# A nanobody against D-Tyr-tRNAtyr deacylase

The target was D-Tyr-tRNAtyr deacylase from Paenibacillus.

Target sequence: MTEPQAALPAAECLFQSVIDFDTEAERVSAFVTMLFRNAGSEPIEQPRIILSVSPARSCDISGKILSPQLIPAFSVYGKDGRKSGWSFTEDEWFANGKATGEYIIQSIEPLTMPPGVWLEMPDFHVSCAMERLRDGPLAIHGLLEAGELRFPVLNPISIHCSF

Starting nanobody, numbered sequentially along the chain: QVQLVESGGGSVQPGGSLRLSCVVSGYTESVDHVGWFRQVPGKGLEWVSGIRWKSGSTYYADSVKGRFTISQDNAKNTVYLQMNSLKPEDTAMYYCAALVLDPYDGSFYLYWGKGTQVTVSS

Computed backbone of the complex, before any changes:
């Protein structure tokens, strides 16, 4: 029984990316925006984004995802004067992310996903030295999570380097 | 894009001093803040100090006030952390980080250096 229900929560999640090969620095970088839309009829509340990056220990993450330690120290505001954007949620996000490749992220302000509206987590960067990709690709997966609901990113990133 | 390279870490006895440097390169005209964070193995990332690039305003965590001084040399695009009266509790990997203003929508990018180790022990 796999019939969709009009009242059931549903979401669509996609990556948009640009890939950079820096041969002088011998690094590969992915510049990524995650797009997501509530395809159901009911609002989705307080989503979390889980990024999985591999190979673990070899990749760096930067860009528009902020550290929770920065938010109270540096009055971070968007154009509308509200604290906007996305932040890692765990105090140990840096060490845990390097070790496992998993990063848990939420909107800095509480977020509701209204039906039919595209939203984004913009412009995060993942980079890795090319030689760390000898045994496998640079891979980025995403998951939108809200309570028990799970919606994977439909087009994960996989970048192979030939040696 | 902005790159950050830390240096100046090392081993020192309690009560000693070290000066960390963070060279900021790339599109530095959009840099808003540069700061120092540290991480002790098995613990979370702790904010230490920050400086607002244009104004030079400085900020410190309570645990380092009076002992650490952040400063900048804009001609060299470098931020310094002078660490005096070092304690064993200051042992950590120290990371430089930059908040870079997106001129288009007013949000911030966050960039990190690779870190430099500071060890305070007898």
């Amino acid at each position: 029984m796999t019939e969709p229900q009009a009242a059931l929560p549903a979401a669509e999640c996609l990556f948009q990316s640009v890939i950079d090969f820096d041969t002088e620095a011998e690094r590969v970088s992915a510049f990524v925006t995650m797009l997501f839309r509530n395809a159901g009829s009911e609002p989705i509340e307080q989503p979390r984004i889980i990024l999985s990056v591999s190979p673990a220990r070899s990749c760096d993450i930067s860009g528009k995802i902020l550290s929770p330690q920065l938010i109270p120290a540096f009055s971070v505001y968007g154009k509308d004067g509200r604290k906007s954007g996305w932040s890692f949620t765990e105090d140990e996000w840096f060490a845990n992310g390097k070790a496992t490749g998993e990063y848990i992220i939420q909107s800095i302000e509480p977020l509701t996903m209204p039906p039919g509206v595209w939203l984004e987590m913009p412009d995060f960067h993942v980079s890795c030295a090319m030689e760390r990709l000898r045994d496998g690709p640079l891979a980025i997966h995403g998951l939108l999570e809200a309570g028990e609901l799970r919606f994977p990113v439909l087009n994960p990133i996989s970048i192979h380097c030939s040696f | 894009q902005v790159q950050l390279v830390e240096s100046g870490g090392g081993s020192v006895q309690p009560g000693g001093s070290l000066r960390l440097s963070c060279v900021v390169s790339g599109y530095t005209e959009s840099v808003d803040h540069v700061g120092w964070f540290r991480q002790v193995p098995g613990k979370g990332l702790e904010w230490v100090s920050g400086i607002r690039w244009k104004s030079g305003s400085t900020y410190y965590a309570d645990s380092v006030k009076g002992r650490f001084t952040i400063s900048q040399d804009n001609a060299k695009n470098t931020v310094y952390l002078q660490m005096n009266s070092l304690k064993p509790e200051d042992t950590a990997m120290y990371y430089c980080a930059a908040l870079v203003l997106d001129p288009y929508d007013g949000s911030f990018y966050l960039y990190w250096g690779k870190g430099t180790q500071v060890t305070v022990s007898s």

Every structure and outcome here came from a predictive model, and no binding was measured.

## CDR3 around the target's K64 and F74

We began with L99→F + D105→Y + S107→T, all in the nanobody's CDR3. L99 lay against the target's F74, while D105 formed a salt bridge and S107 a hydrogen bond with the target's K64. The variant ranked worse than the starting design, our incumbent. The model could not place it reliably. Losing the salt bridge may have hurt, but three simultaneous swaps left the cause open.

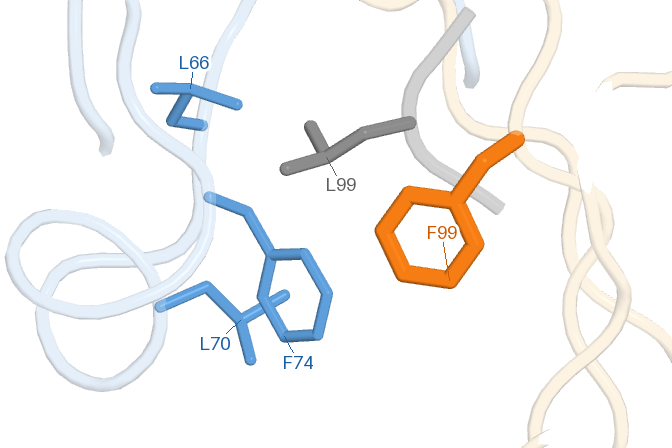
L99→F beside target L66, L70 and F74, with the old side chain in gray, the new one in orange and the target's residues in blue. In every panel, a dashed line is a polar contact in that particular model; the text goes by what most predictions agree on, which may be fewer bonds.

S107→F, on its own, replaced the serine that hydrogen-bonded to the target's K64. The predicted effect was negative, and the docking became uncertain. Phenylalanine has no hydroxyl, and in this setting its ring apparently did not make up for the lost bond.

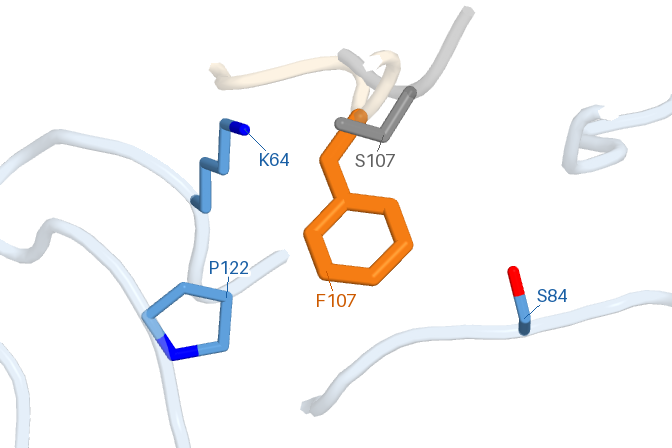
S107→F laid onto the earlier design's pose, with target K64, S84 and P122.

H33→M + S107→H + F108→W brought in CDR1, where H33 touched the target's F74. S107 held its bond to K64, and F108 rested on the target's V76. This variant scored below the incumbent. With no dependable model of the complex, we could not tell which swap was responsible.

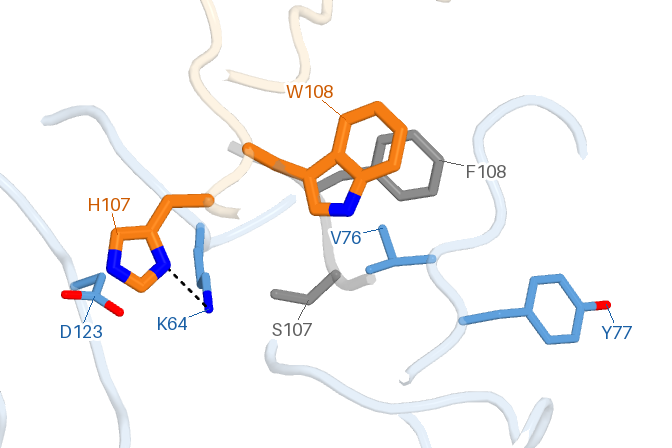
F108→W and S107→H near target K64, V76, Y77 and D123.

D102→V changed a CDR3 aspartate that both leaned on the target's K64 and paired with its charge. The swap was predicted to be damaging. No convincing arrangement emerged, but valine cannot form a salt bridge, so the likely lesson was that this lysine favored an acidic partner.

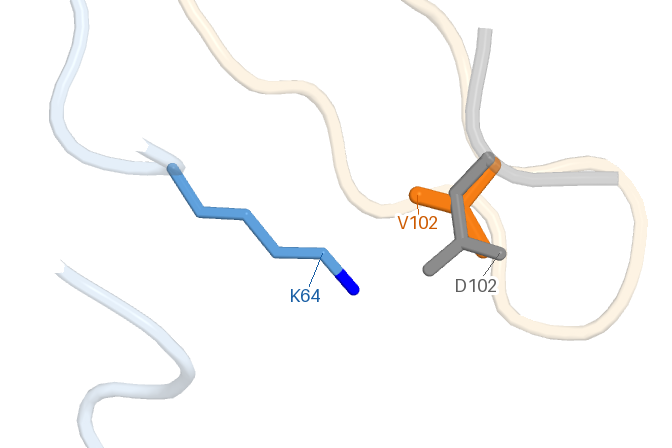
D102→V superimposed on the earlier design's pose, beside target K64.

L99→Q put an amide where the nanobody's leucine met F74, on a target helix. It ranked worse, and its position on the target was unresolved. A polar group was probably a poor match for that greasy surface. All the starting residues stayed in place.

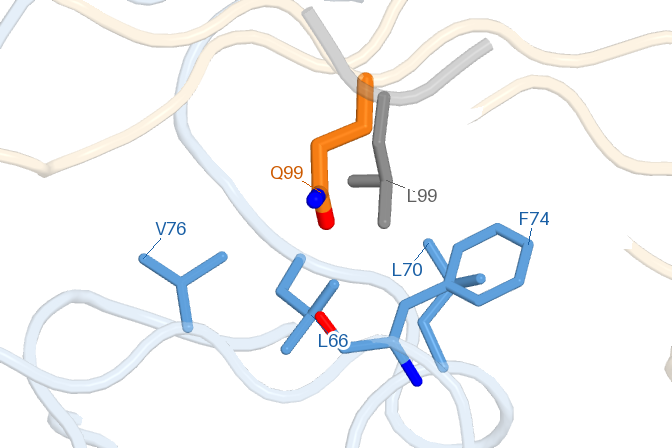
L99→Q among target L66, L70, F74 and V76.

## CDR3 along the target's G63 loop

L110→S altered a CDR3 residue with two jobs: its backbone hydrogen-bonded to the backbone of the target's G63, and its side chain nestled against the target's L66 and L70. The predicted effect was positive, and this variant became the incumbent. Serine kept the G63 bond and gave up the leucine packing, but added a hydrogen bond to the backbone of the target's I65. A small hydroxyl able to reach the loop's main chain seemed to be worth more here than hydrophobic bulk.

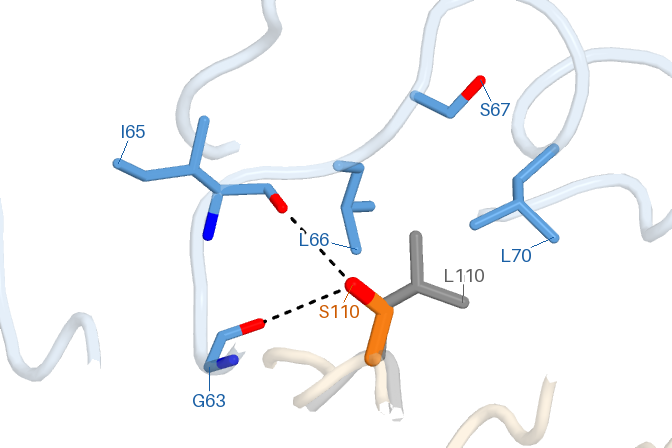
L110→S with target G63, I65, L66, S67 and L70.

With S110 carried forward, we came to D105→N + G106→R + F108→L. D105 was paired with the target's K64, G106 only grazed target residues Y77, G78 and K79, and F108 covered V76. The variant scored far below the incumbent and could not be docked with confidence. Removing an acid and adding an arginine near two target lysines may have been unfavorable, though the loss of a flexible glycine or an aromatic ring could also have contributed.

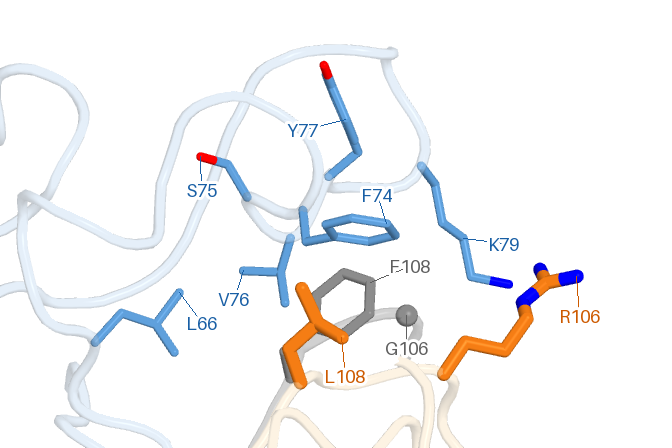
F108→L and G106→R near target F74, V76, Y77 and K79.

Y111→R replaced the CDR3 tyrosine that lay against S62 and H125, both on target strands. This single swap was predicted to be severely damaging. The model offered no trustworthy complex, but the result suggested that a long, flexible, charged side chain could not substitute for a ring on this surface.

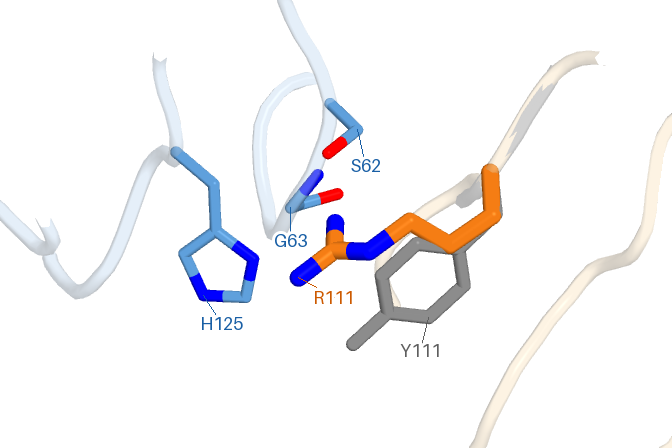
Y111→R placed on the earlier design's pose, with target S62, G63 and H125.

V34→T + Y104→E + D105→S changed two residues on the fringe and one with a firm contact. V34 in CDR1 brushed the target's F74, Y104 brushed its K79, and D105 made the salt bridge to K64. The combination ranked worse, with no settled placement. Losing D105 was again a plausible cause, although that swap did not come alone.

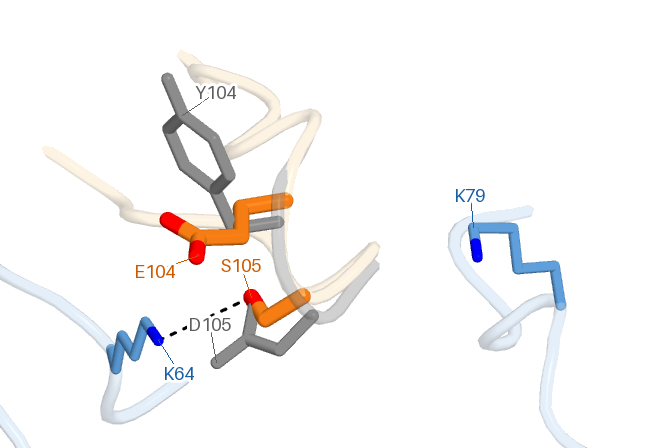
D105→S and Y104→E beside target K64 and K79.

In R52→K + S110→R + Y111→F, the CDR2 arginine had been only just within reach of the target's F74. S110 had bonded to the target backbone at G63 and I65, and Y111 had touched S62 and H125. The predicted effect was strongly negative, and the binding mode was unclear. Arginine may have been too large for the serine's niche, but the other swaps could share the blame.

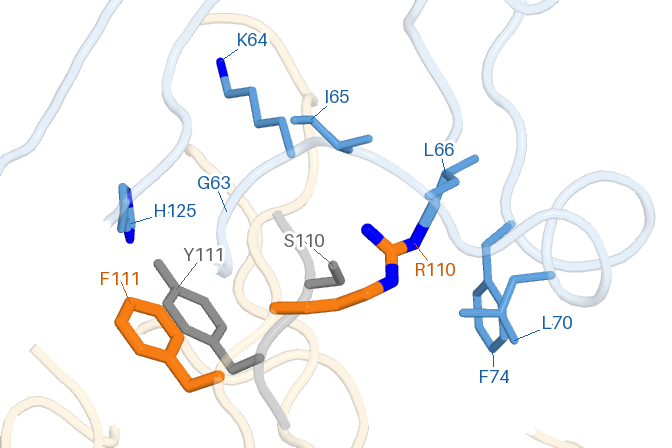
S110→R and Y111→F with target G63, K64, I65, L70 and H125.

S110→Y tested that serine alone, with its bonds to the target's G63 and I65. The variant scored below the incumbent. Tyrosine kept the G63 bond and reached the target's L66 and L70, much as leucine had, but lost the bond to I65.

Contacts shifted elsewhere too. The nanobody's H33, F37 and L45 lost their packing on the target's F74, Q69 and F94, respectively. Its Q1 and G42 gained hydrogen bonds to the target's S29 and E92, and its D102 came close to the like-charged target D123. The larger ring may have nudged the whole nanobody.

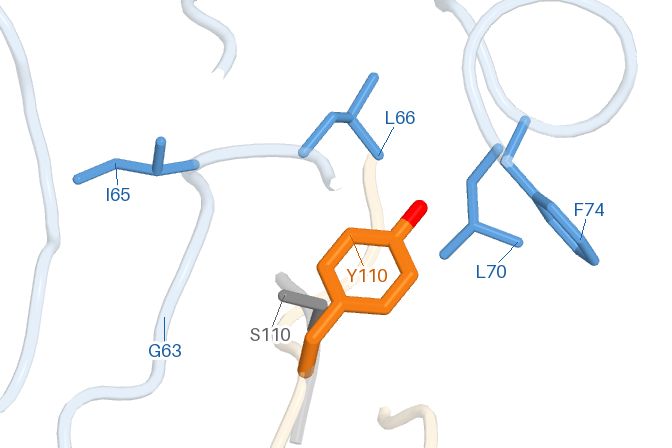
S110→Y among target G63, I65, L66, L70 and F74.

D105→G + Y109→F + S110→L touched three CDR3 anchors. D105 paired with the target's K64, and S110 bonded to its G63 and I65. Y109 spread over the target's G63, K64, D123 and H125, hydrogen-bonding to D123. The variant ranked far worse and yielded no credible complex. Each swap removed a polar side-chain interaction, so the losses may have added up.

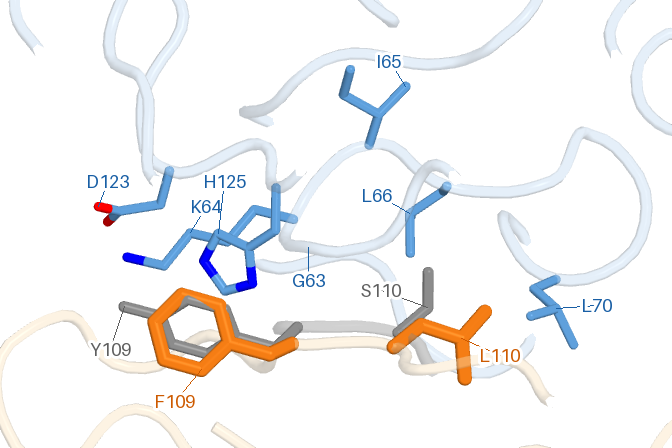
Y109→F and S110→L with target G63, K64, I65, D123 and H125.

## The surface spanning F74, V76 and K64

H33→Y + S107→F + F108→Y came next. The nanobody's H33 sat on the target's F74, S107 touched and hydrogen-bonded to K64, and F108 lay on V76. The set was predicted to be advantageous, and it became the incumbent.

Y33 stayed on F74, and Y108 moved over to join it. F107 spread across the target's K64, V76, S84 and G85. The nanobody's R52 also settled on F74, its L99 reached L70, and its L45 gained a backbone bond to the target's D91. Meanwhile, framework residues F37 and W47 lost contact with the target's Q69 and A73.

Remember that S107→F alone had ranked worse. Here it had two companion swaps and S110 in the background. Perhaps the ring paid off once residue 108 left V76 to it, but no single swap could claim the gain.

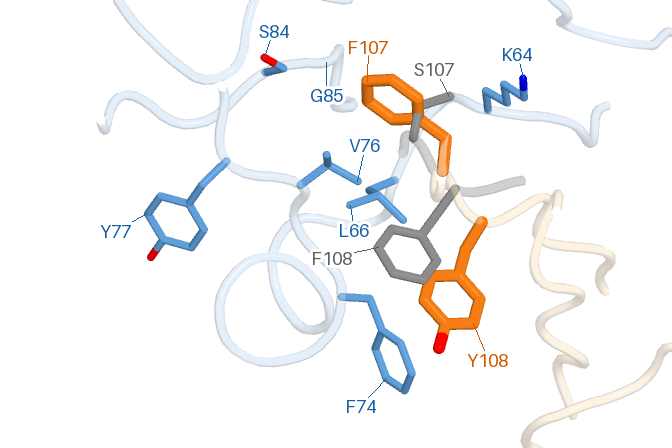
S107→F and F108→Y near target K64, F74, V76, S84 and G85.

Y33→F + F107→S + S110→M revisited this arrangement. Y33 touched the target's F74, F107 covered the patch from K64 to G85, and S110 bonded to the backbone of G63 and I65. The predicted effect was negative. F33 touched both L70 and F74, while S107 recovered its K64 bond but gave up the broad packing, and the nanobody's Y108 slid from F74 back to V76. M110 kept the backbone bond to G63 but traded the hydroxyl's bonds for contact with the target's L66, S67 and L70. Either trade could have accounted for the drop.

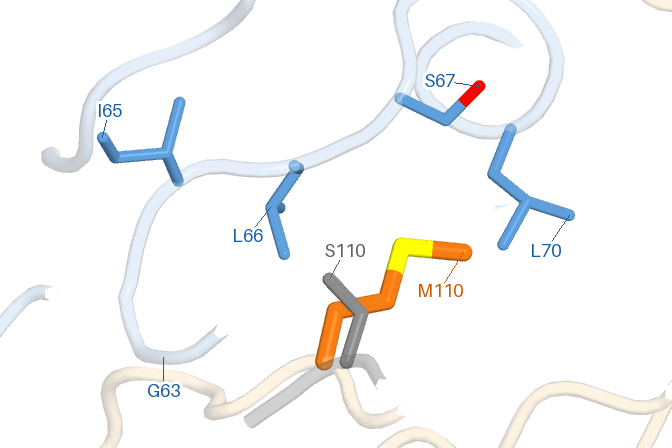
S110→M with target G63, I65, L66, S67 and L70.

D102→E + Y109→F + S110→R involved the aspartate paired with the target's K64 and close to its D123, the tyrosine covering G63, K64, D123 and H125, and the serine bonded to the G63 loop. This variant scored far below the incumbent, without a reliable fit to inspect. Glutamate preserved the charge, so changes in shape or the missing hydroxyls seemed likelier explanations than a loss of acidity.

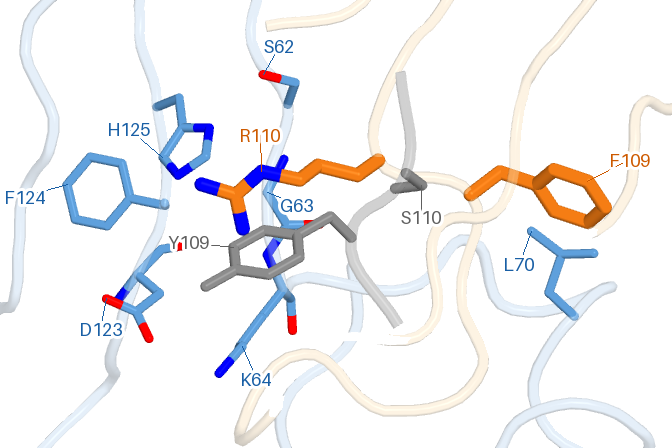
Y109→F and S110→R overlaid on the earlier design's pose, with target G63, K64, L70, D123 and H125.

## The outer CDR positions and the target's H125 strand

S30→G + S57→T + L101→K changed one residue in each CDR, none of which had a persistent contact with the target. The variant ranked better and took over as incumbent. The new residues made no lasting contacts either, so the interface did not explain the gain. An effect on loop shape was possible, but untested.

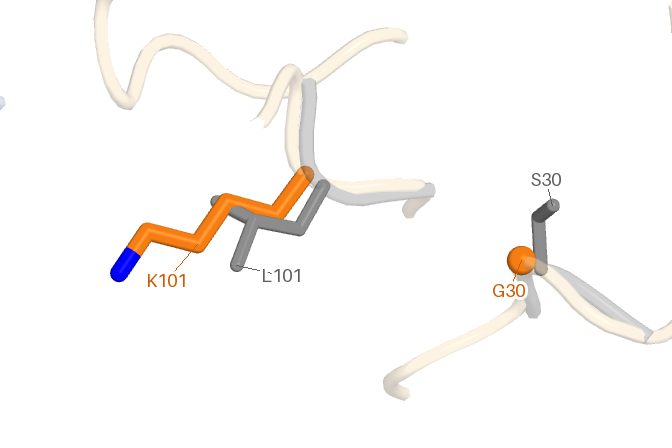
S30→G and L101→K, with no target residue near enough to be drawn.

Y33→V + S110→G + Y111→F changed the nanobody's ring on the target's F74, its serine bonded to G63 and I65, and its tyrosine against S62 and H125. The predicted effect was strongly negative, and the model found no orientation it could trust. Less coverage of F74 and a looser hold on the target loop were both plausible causes.

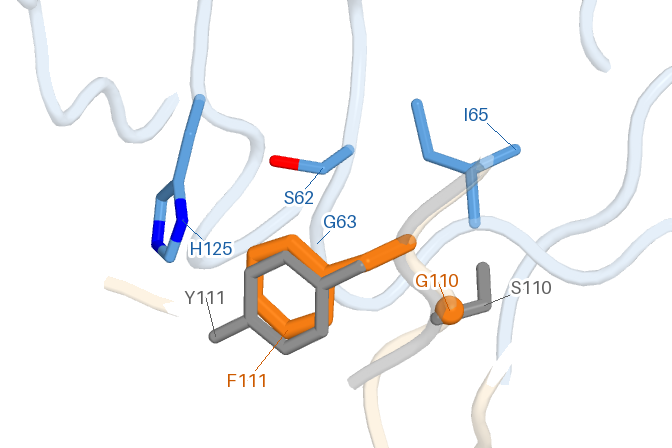
S110→G and Y111→F set onto the earlier design's pose, with target S62, G63, I65 and H125.

Y109→H replaced the tyrosine that covered the target's G63, K64, D123 and H125 and hydrogen-bonded to D123. It was predicted to be highly damaging. Histidine touched the same residues but lacked that bond, probably because its shorter side chain could not reach. The bond had not appeared in every incumbent's model, so the smaller, more polar ring may also have packed less well.

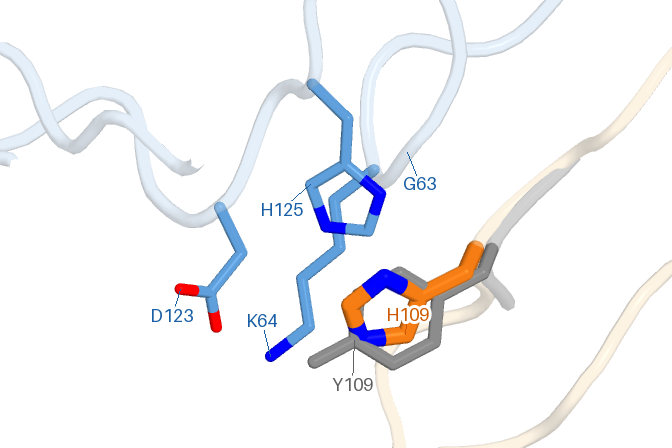
Y109→H with target G63, K64, D123 and H125.

## What the target wanted from a binder

The best design overall carried S30→G + H33→Y + S57→T + L101→K + S107→F + F108→Y + L110→S. It ranked far better than the start, and its predicted interface was of moderate confidence.

Final nanobody sequence: QVQLVESGGGSVQPGGSLRLSCVVSGYTEGVDYVGWFRQVPGKGLEWVSGIRWKSGTTYYADSVKGRFTISQDNAKNTVYLQMNSLKPEDTAMYYCAALVKDPYDGFYYSYWGKGTQVTVSS

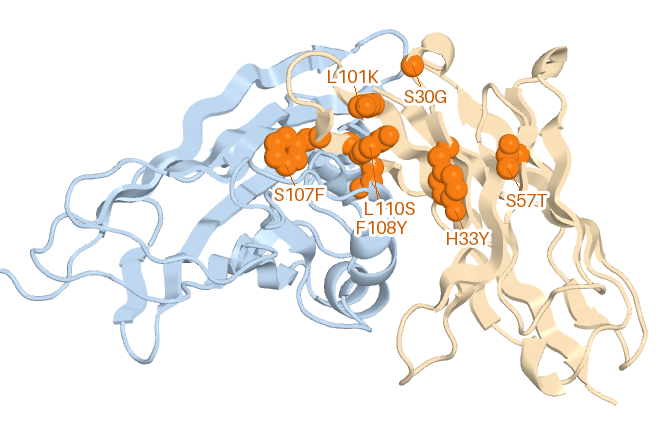
The whole final complex, with the target in pale blue, the nanobody in pale orange and the side chains that differ from the start as orange spheres.

The predictions favored a CDR3 fitted closely to the target's G63 loop and the adjacent strands. The clearest preferences came from single swaps: a small hydroxyl at nanobody position 110 to bond with the target backbone, tyrosine at 109 to reach D123, and the ring of Y111 against S62 and H125. The target's K64 favored aspartate at 102 and probably at 105, although the latter was never changed alone.

Around the target's L70 and F74, the predictions favored nonpolar and aromatic surfaces, supplied by the nanobody's L99, Y33 and Y108, with R52 alongside. F107 covered K64 and V76, but was favored only as part of a combination. The framework contributed through F37 on the target's L70, Y95 and W112 around its W93 and F94, and backbone bonds from K43 and L45, though none of these was varied.

The changes to avoid, on these predictions, were bulk at 110, histidine at 109, arginine at 111, a polar amide at 99 and the removal of acids facing K64.